The target is a phospholipase D-like domain-containing protein: MYKRRLKGYASVGYKIQQSDSKDLFGVGQSAIFTGKNYQDSFFADLLNASKSIIISATKLWFAKRVPILELLAELSARGVEVIVFTRQLSDKDKMLLSGVQVNVKEKLSLHASIIDKSVVWYGSVNYLGYNAEDNHTMRIMESSIAEEVIEILYE

The starting binder is a nanobody, numbered sequentially along its chain: QVQLQESGGGSVQAGGSLRLSCVASGSSFIDSMMDWYRQAPGKQRELVAGIFPTGFAGYGDFVKGRFTISRDNAKNTVYLQMDSLKPEDTAVYYCAAVEYGDDGSEYEYWGHGTQVTVSS

Predicted complex (target, then binder):
């Protein structure tokens, strides 16, 4: 079911790919993704969010194709609390993130996304920006880790 | 390369409406984000509204629901419907386009502007 909704987002240059690294790591509820293959699993987590989304991205860069912006706006309209941390916020980015709470932290160095305070995406992937194909991110299903990352962001 | 031509400016009394048009010619209108900016004499240029190829749009805070951006990809045209106009909306309005390269590069193109004058 969620694959059909993801198809719209994938059509703007992202590909659906499940990571086989879950089998390799076998420890806990985690997997490793690249800047090339993370988007479909990440968007699936966002689409299924019911309470909150916190995204830390040190630089915002929205290309002419904007599936993440449309998704965040839709989730916010459904009552999901959407919060973004970034280093600076241009007038254009502020306009594009209307309805999203943005916290500006000039020294922010962390790339993370926390969904429903239980799923954590963490790594070198910028979830709201440009990514090289060799960037990496880990997906972790652990509420205690989510709580720790959230504490770091608000410090 | 994109070339932009604005039209629809003019004079109107406060509370009135105007519809600005920007016709784009060149290779990539359908893939470009299109913006409207304005600049009053002695002030810095400010972002009014922007619209992506998908129709996703954003507005500057001062708009407060009075303006609507839209696009017609078949006509290579972006519009700015301006309602409930106020004297402080008096400015030259510029259409702008952003093209994105596959390598993360950005290129901006600007029209020559169209004057909007709102009298009290």
């Amino acid at each position: 079911m969620y694959k059909r909704r993801l198809k719209g987002y994938a059509s703007v240059g992202y590909k659906i790919q499940q990571s086989d690294s879950k089998d390799l790591f076998g420890v806990g509820q985690s997997a490793i993704f690249t800047g090339k293959n993370y988007q479909d699993s990440f968007f699936a987590d966002l689409l299924n969010a019911s309470k909150s989304i916190i995204i830390s991205a040190t630089k915002l860069w929205f290309a002419k194709r904007v599936p993440i912006l449309e998704l965040l706006a839709e989730l916010s309209a459904r009552g999901v609390e959407v919060i973004v941390f970034t280093r600076q916020l241009s007038d254009k980015d502020k306009m594009l993130l209307s309805g999203v709470q943005v916290n500006v932290k000039e020294k922010l160095s962390l790339h993370a996304s926390i969904i429903d305070k239980s799923v954590v995406w963490y790594g070198s992937v910028n979830y709201l920006g440009y990514n090289a194909e060799d960037n990496h991110t880990m997906r972790i299903m652990e509420s205690s880790i989510a709580e720790e990352v959230i504490e770091i962001l608000y410090e | 390369q994109v070339q932009l031509q604005e039209s629809g400016g003019g004079s109107v009394q406060a509370g009135g409406s105007l519809r600005l048009s920007c016709v784009a010619s060149g290779s990539s209108f359908i893939d470009s984000m299109m913006d409207w900016y304005r600049q009053a004499p002695g002030k810095q240029r400010e972002l009014v509204a922007g619209i992506f190829p998908t129709g996703f749009a954003g507005y500057g805070d001062f708009v407060k629901g009075r303006f609507t951006i839209s696009r017609d990809n078949a006509k290579n045209t972006v519009y700015l419907q301006m309602d409930s106009l106020k004297p402080e909306d008096t400015a030259v309005y510029y259409c702008a386009a952003v093209e994105y390269g596959d390598d993360g590069s950005e290129y901006e193109y600007w029209g020559h502007g169209t004057q909007v004058t709102v009298s009290s």

Every structure and binding outcome described here is a computational prediction, not a measurement.

## Mutant 1: E to F at position 106

Predicted affinity after E to F at position 106 stands below that of the parent, here the starting nanobody. The mutation replaces a CDR3 carboxylate with an aromatic ring, giving up both a charge and a hydrogen-bond acceptor. Neither molecule can be placed reliably on the target, so no particular contact accounts for the decline. E106 is retained.

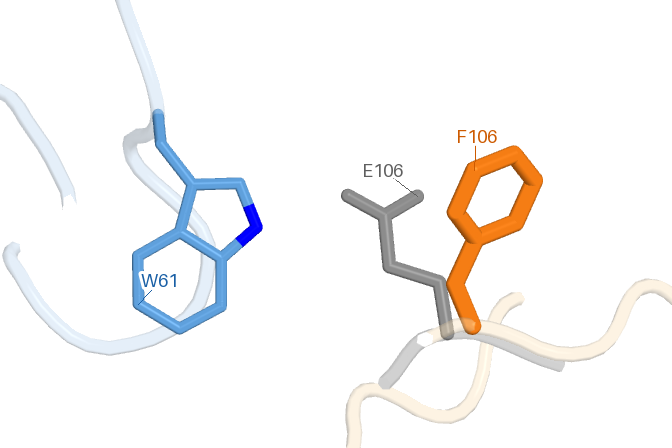
E to F at position 106, with the old side chain in gray, the new one in orange and target W61 in blue. Here and below, any dashes link polar atoms that lie close in one sampled model; some don't hold up in repeat predictions, and the text doesn't count them.

## Mutant 2: F to W at position 52

In the mutant with F to W at position 52, modelled recognition of the target is poorer. This CDR2 residue stays aromatic but gains a second ring and a polar NH group. The added bulk may be unwelcome, although the binding orientation is too uncertain, before and after, to show a clash.

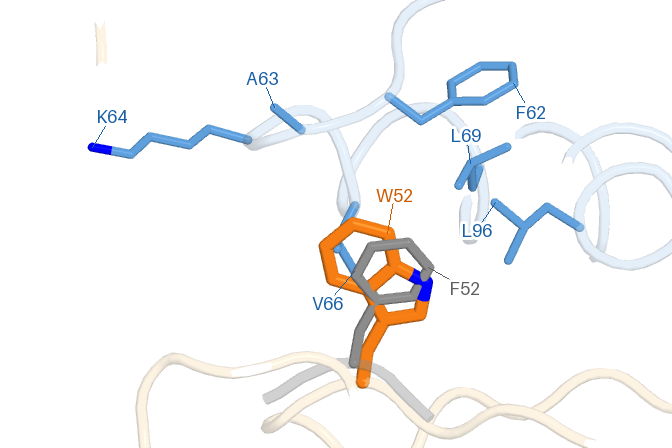
F to W at position 52, shown with target F62, A63, K64, V66, L69 and L96.

## Mutant 3: F to W at position 52, F to N at position 56

Should the binder carry both F to W at position 52 and F to N at position 56, its affinity is predicted to fall. One CDR2 ring grows while another gives way to a small polar amide. The complex remains ill defined, and because W52 is unfavorable by itself, the loss cannot be assigned to N56. The parent keeps both phenylalanines.

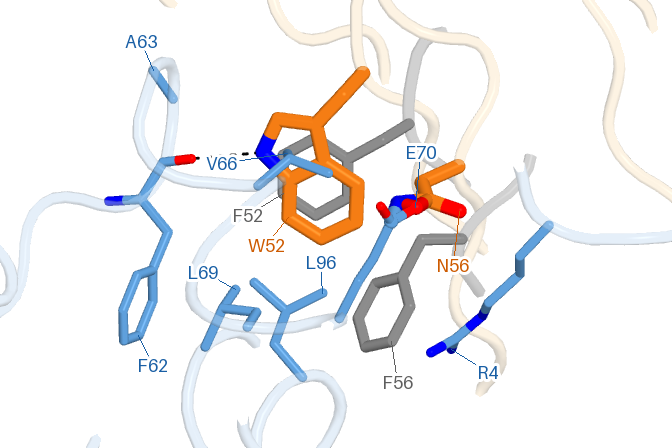
F to W at position 52 and F to N at position 56, with target residues including F62, V66, L69, E70 and L96.

## Mutant 4: F to I at position 52

F to I at position 52 is expected to weaken binding. Isoleucine preserves the nonpolar character of the site but presents a branched chain in place of a flat ring. Hydrophobicity alone therefore seems insufficient, though there are no dependable contacts against which to check that inference.

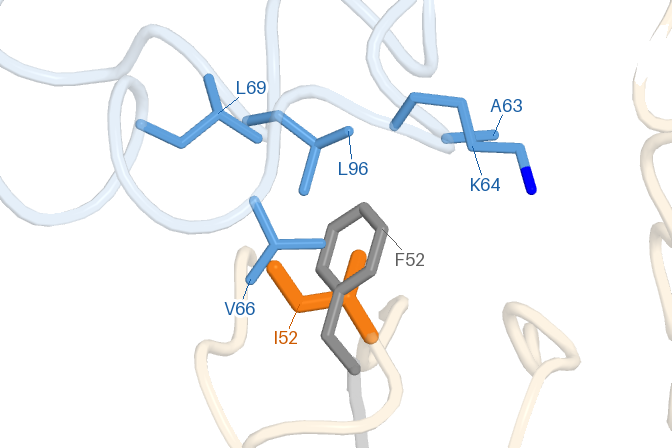
F to I at position 52, shown with target A63, K64, V66, L69 and L96.

## Mutant 5: G to L at position 58

Introduce G to L at position 58 and the result is a decline in predicted binding. Leucine adds bulk to CDR2 and restricts a backbone that glycine leaves flexible. Either effect could be responsible, but the nanobody still has no settled position on the target from which to judge. G58 stays.

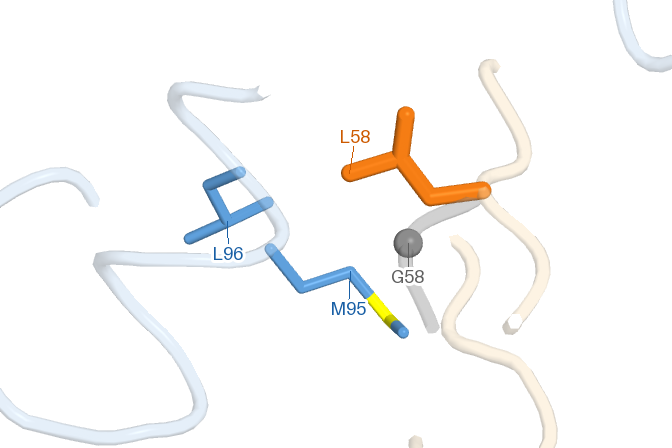
G to L at position 58, shown with target M95 and L96.

## Mutant 6: F to G at position 52

With F to G at position 52 in place, the target is predicted to be engaged less well than by the parent. The side chain is removed altogether, and the docking geometry remains uncertain. Since a larger ring, a branched chain and no side chain all fare worse, the size and shape of phenylalanine appear to matter.

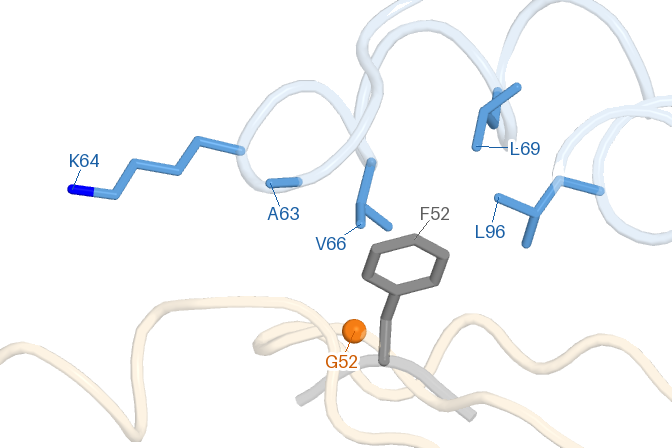
F to G at position 52, shown with target A63, K64, V66, L69 and L96.

## Mutant 7: D to W at position 31

Computed affinity after D to W at position 31 stands below that of the parent. A small acidic residue in CDR1 becomes a large aromatic one, an exchange that generally pays only if the ring finds a surface to cover. No trustworthy contacts are available to explain the result, and the starting nanobody remains the parent.

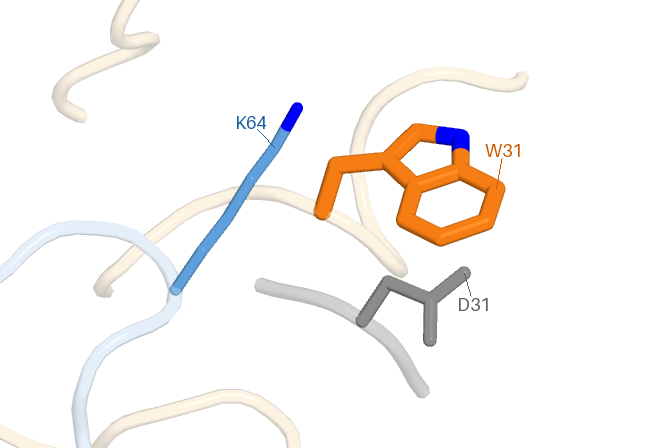
D to W at position 31, shown with target K64.

## Mutant 8: Y to L at position 59

In the mutant with Y to L at position 59, predicted recognition of the target is better. The nanobody now adopts a well-defined orientation, in which L59 of CDR2 grazes target M95. Leucine and methionine are compatible nonpolar partners, but so light a touch hardly explains the gain; removing the tyrosine ring may also help the binder settle. This mutant becomes the parent.

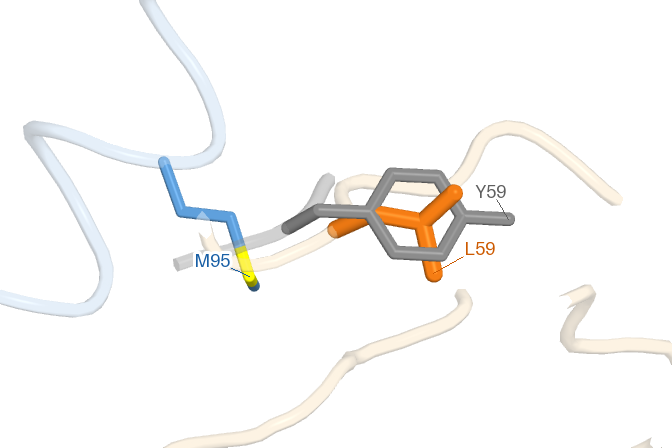
Y to L at position 59, shown with target M95.

## Mutant 9: T to S at position 54, Y to F at position 100

Should the binder carry T to S at position 54 together with Y to F at position 100, its affinity is predicted to rise. In CDR2, T54 rests against target V66, whereas serine, smaller by a methyl group, only brushes it. In CDR3, F100 lies against target W61 and A63 just as tyrosine does.

Serine may relieve crowding, and a ring without a hydroxyl may better suit a largely nonpolar patch. The mutations arrive together, so neither can be credited separately. Both are carried forward.

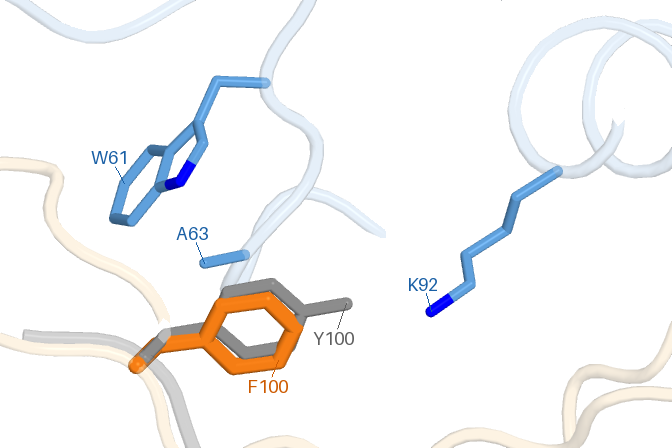
Y to F at position 100, shown with target W61, A63 and K92.

## Mutant 10: G to A at position 50

G to A at position 50 is expected to improve binding. The parent's glycine, in CDR2, makes marginal contact with target M95, and alanine instead makes marginal contact with target K92. That exchange explains little by itself. The new methyl group may fill a small gap or steady the backbone. A50 joins the parent.

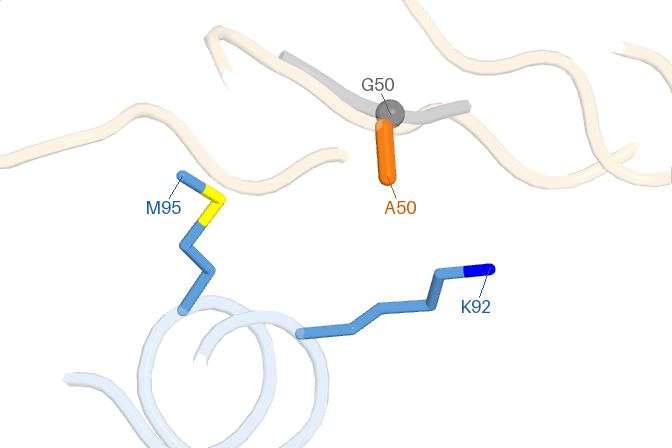
G to A at position 50, shown with target K92 and M95.

## Mutant 11: L to D at position 59

Introduce L to D at position 59 and what follows is a decline in modelled binding. Both side chains only just reach target M95, so the difference probably lies in their chemistry. A carboxylate is costly to strip of water and gains little from a methionine neighbor. Leucine, which also outperforms tyrosine, may suit the site by being nonpolar and moderate in size, and it is kept.

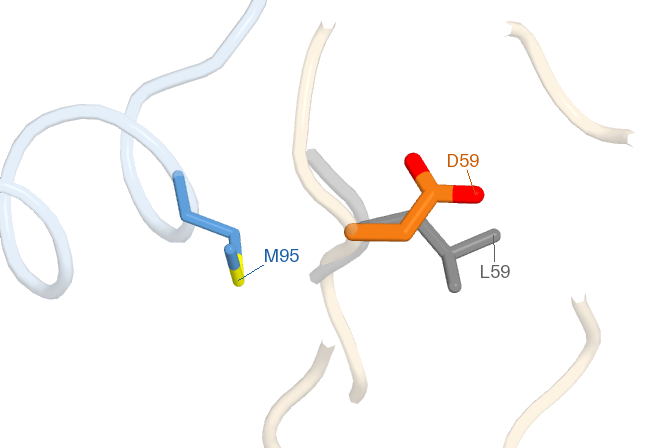
L to D at position 59, shown with target M95 and with the parent superimposed on the mutant's pose.

## Mutant 12: G to F at position 101

With G to F at position 101 in place, the target is predicted to be engaged better than by the parent. This CDR3 residue skims target W61 whether it is glycine or phenylalanine, so the contacts do not account for the improvement. One possibility is that replacing glycine limits the loop's flexibility and favors its bound shape. F101 is carried forward.

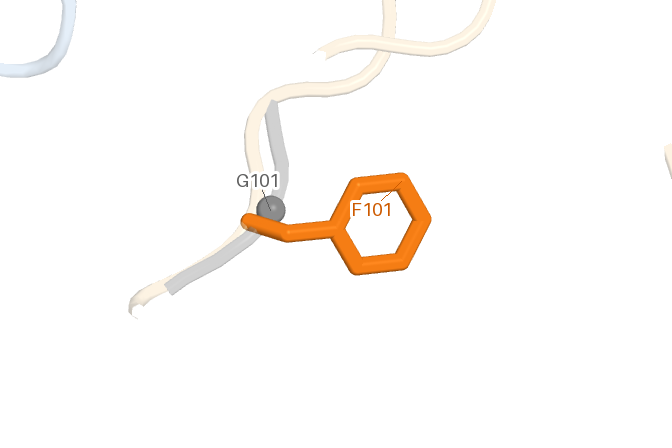
G to F at position 101, with no target residue near enough to be drawn.

## Mutant 13: S to I at position 54

Predicted affinity after S to I at position 54 stands far below that of the parent. Isoleucine presses against target V66, which serine touches only lightly. Such a hydrophobic pairing looks attractive, but closer contact need not mean a better fit. Threonine, also branched at its beta carbon, makes a similar contact and is replaced in the improved double mutant. A branched side chain may therefore crowd this spot, and S54 stays.

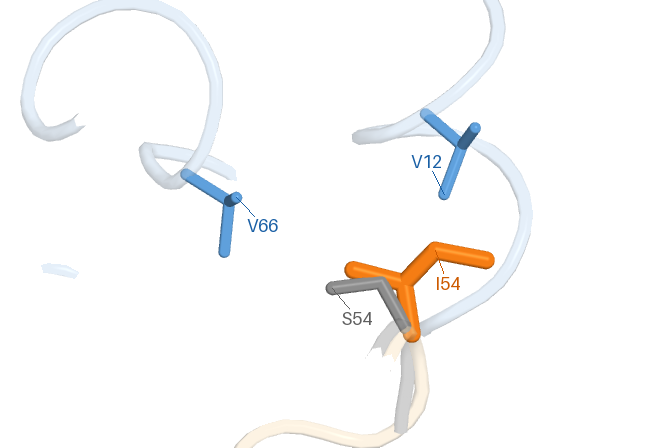
S to I at position 54, shown with target V12 and V66 and with the parent superimposed on the mutant's pose.

## Mutant 14: D to Y at position 102

In the mutant with D to Y at position 102, computed recognition of the target is much poorer. This CDR3 residue forms a backbone hydrogen bond to target Y130 in both parent and mutant, so that contact does not explain the loss. The negative charge may complement nearby basic residues such as target K64, or the small aspartate may support a loop shape that tyrosine disturbs. D102 is retained.

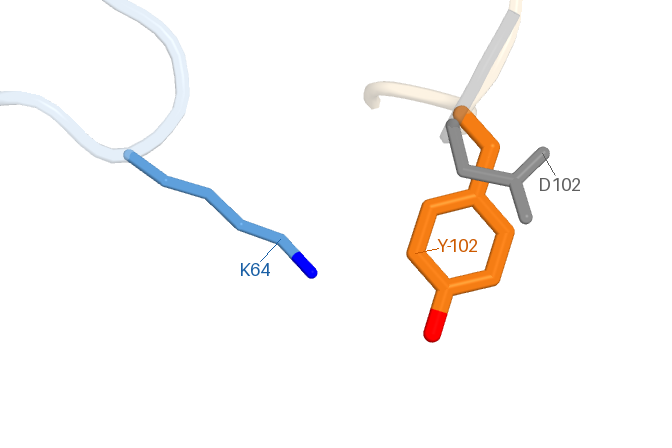
D to Y at position 102, shown with target K64.

## Mutant 15: F to Y at position 52

Should the binder carry F to Y at position 52, its affinity is predicted to fall sharply. In the parent, F52 nestles among target F62, V66, L69 and L96. Tyrosine keeps the three aliphatic partners but trades target F62 for A63, lying against that residue and hydrogen bonding to its backbone. The nanobody shifts, and the backbone hydrogen bond from its G104 to target W61 is lost.

Accommodating the hydroxyl apparently costs more than the new bond returns. A hydrophobic site closely matched to phenylalanine would also fit the earlier losses with tryptophan, isoleucine and glycine. F52 is kept.

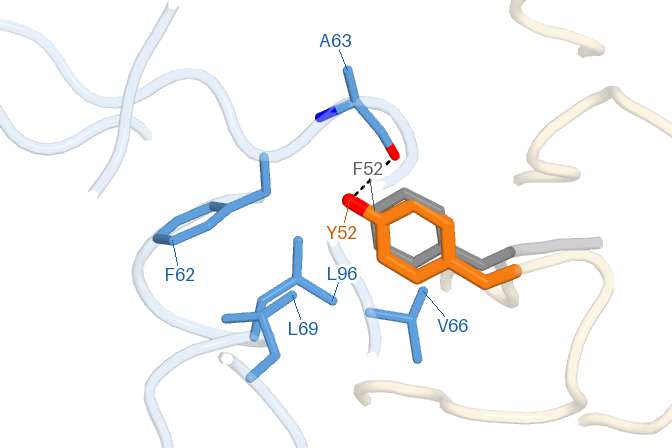
F to Y at position 52, shown with target F62, A63, V66, L69 and L96.

## What the target favors

The best design is mutant 12, which combines G to A at position 50, T to S at position 54, Y to L at position 59, Y to F at position 100 and G to F at position 101. Its interface is confidently modelled, and its predicted binding is far better than that of the starting nanobody.

Its sequence is: QVQLQESGGGSVQAGGSLRLSCVASGSSFIDSMMDWYRQAPGKQRELVAAIFPSGFAGLGDFVKGRFTISRDNAKNTVYLQMDSLKPEDTAVYYCAAVEFFDDGSEYEYWGHGTQVTVSS

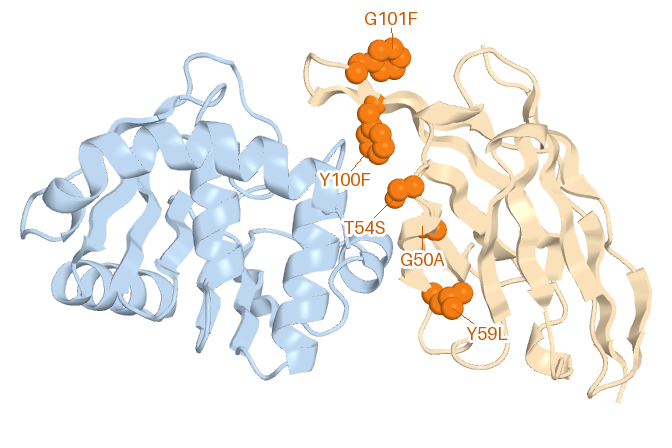
The final complex, with the target in pale blue, the binder in pale orange and the side chains that differ from the start as orange spheres.

The predictions favor a binder that covers the target's nonpolar helical surface and the neighboring loop. Binder F52 and F56 share target V66, L69 and L96, with F52 also reaching F62 and F56 reaching E70. Binder M33 lies against target K92 and L96, framework L47 against target D91, K92 and M95, and binder F100 against target W61 and A63.

Polar contacts complete the modelled fit. Binder D35 forms a salt bridge with target K92, binder E106 and the G104 backbone hydrogen bond to target W61, and binder D102 makes its backbone bond to target Y130. Positions 33, 35 and 47 are never mutated, so their preferences remain untested.

On the binder, the predictions favor phenylalanine at 52 and 101, alanine at 50, leucine at 59, acidic residues at 102 and 106, and serine at 54 paired with phenylalanine at 100. They disfavor tryptophan at 31, leucine at 58 and aspartate at 59, and weigh most heavily against isoleucine at 54 and tyrosine at 52 or 102.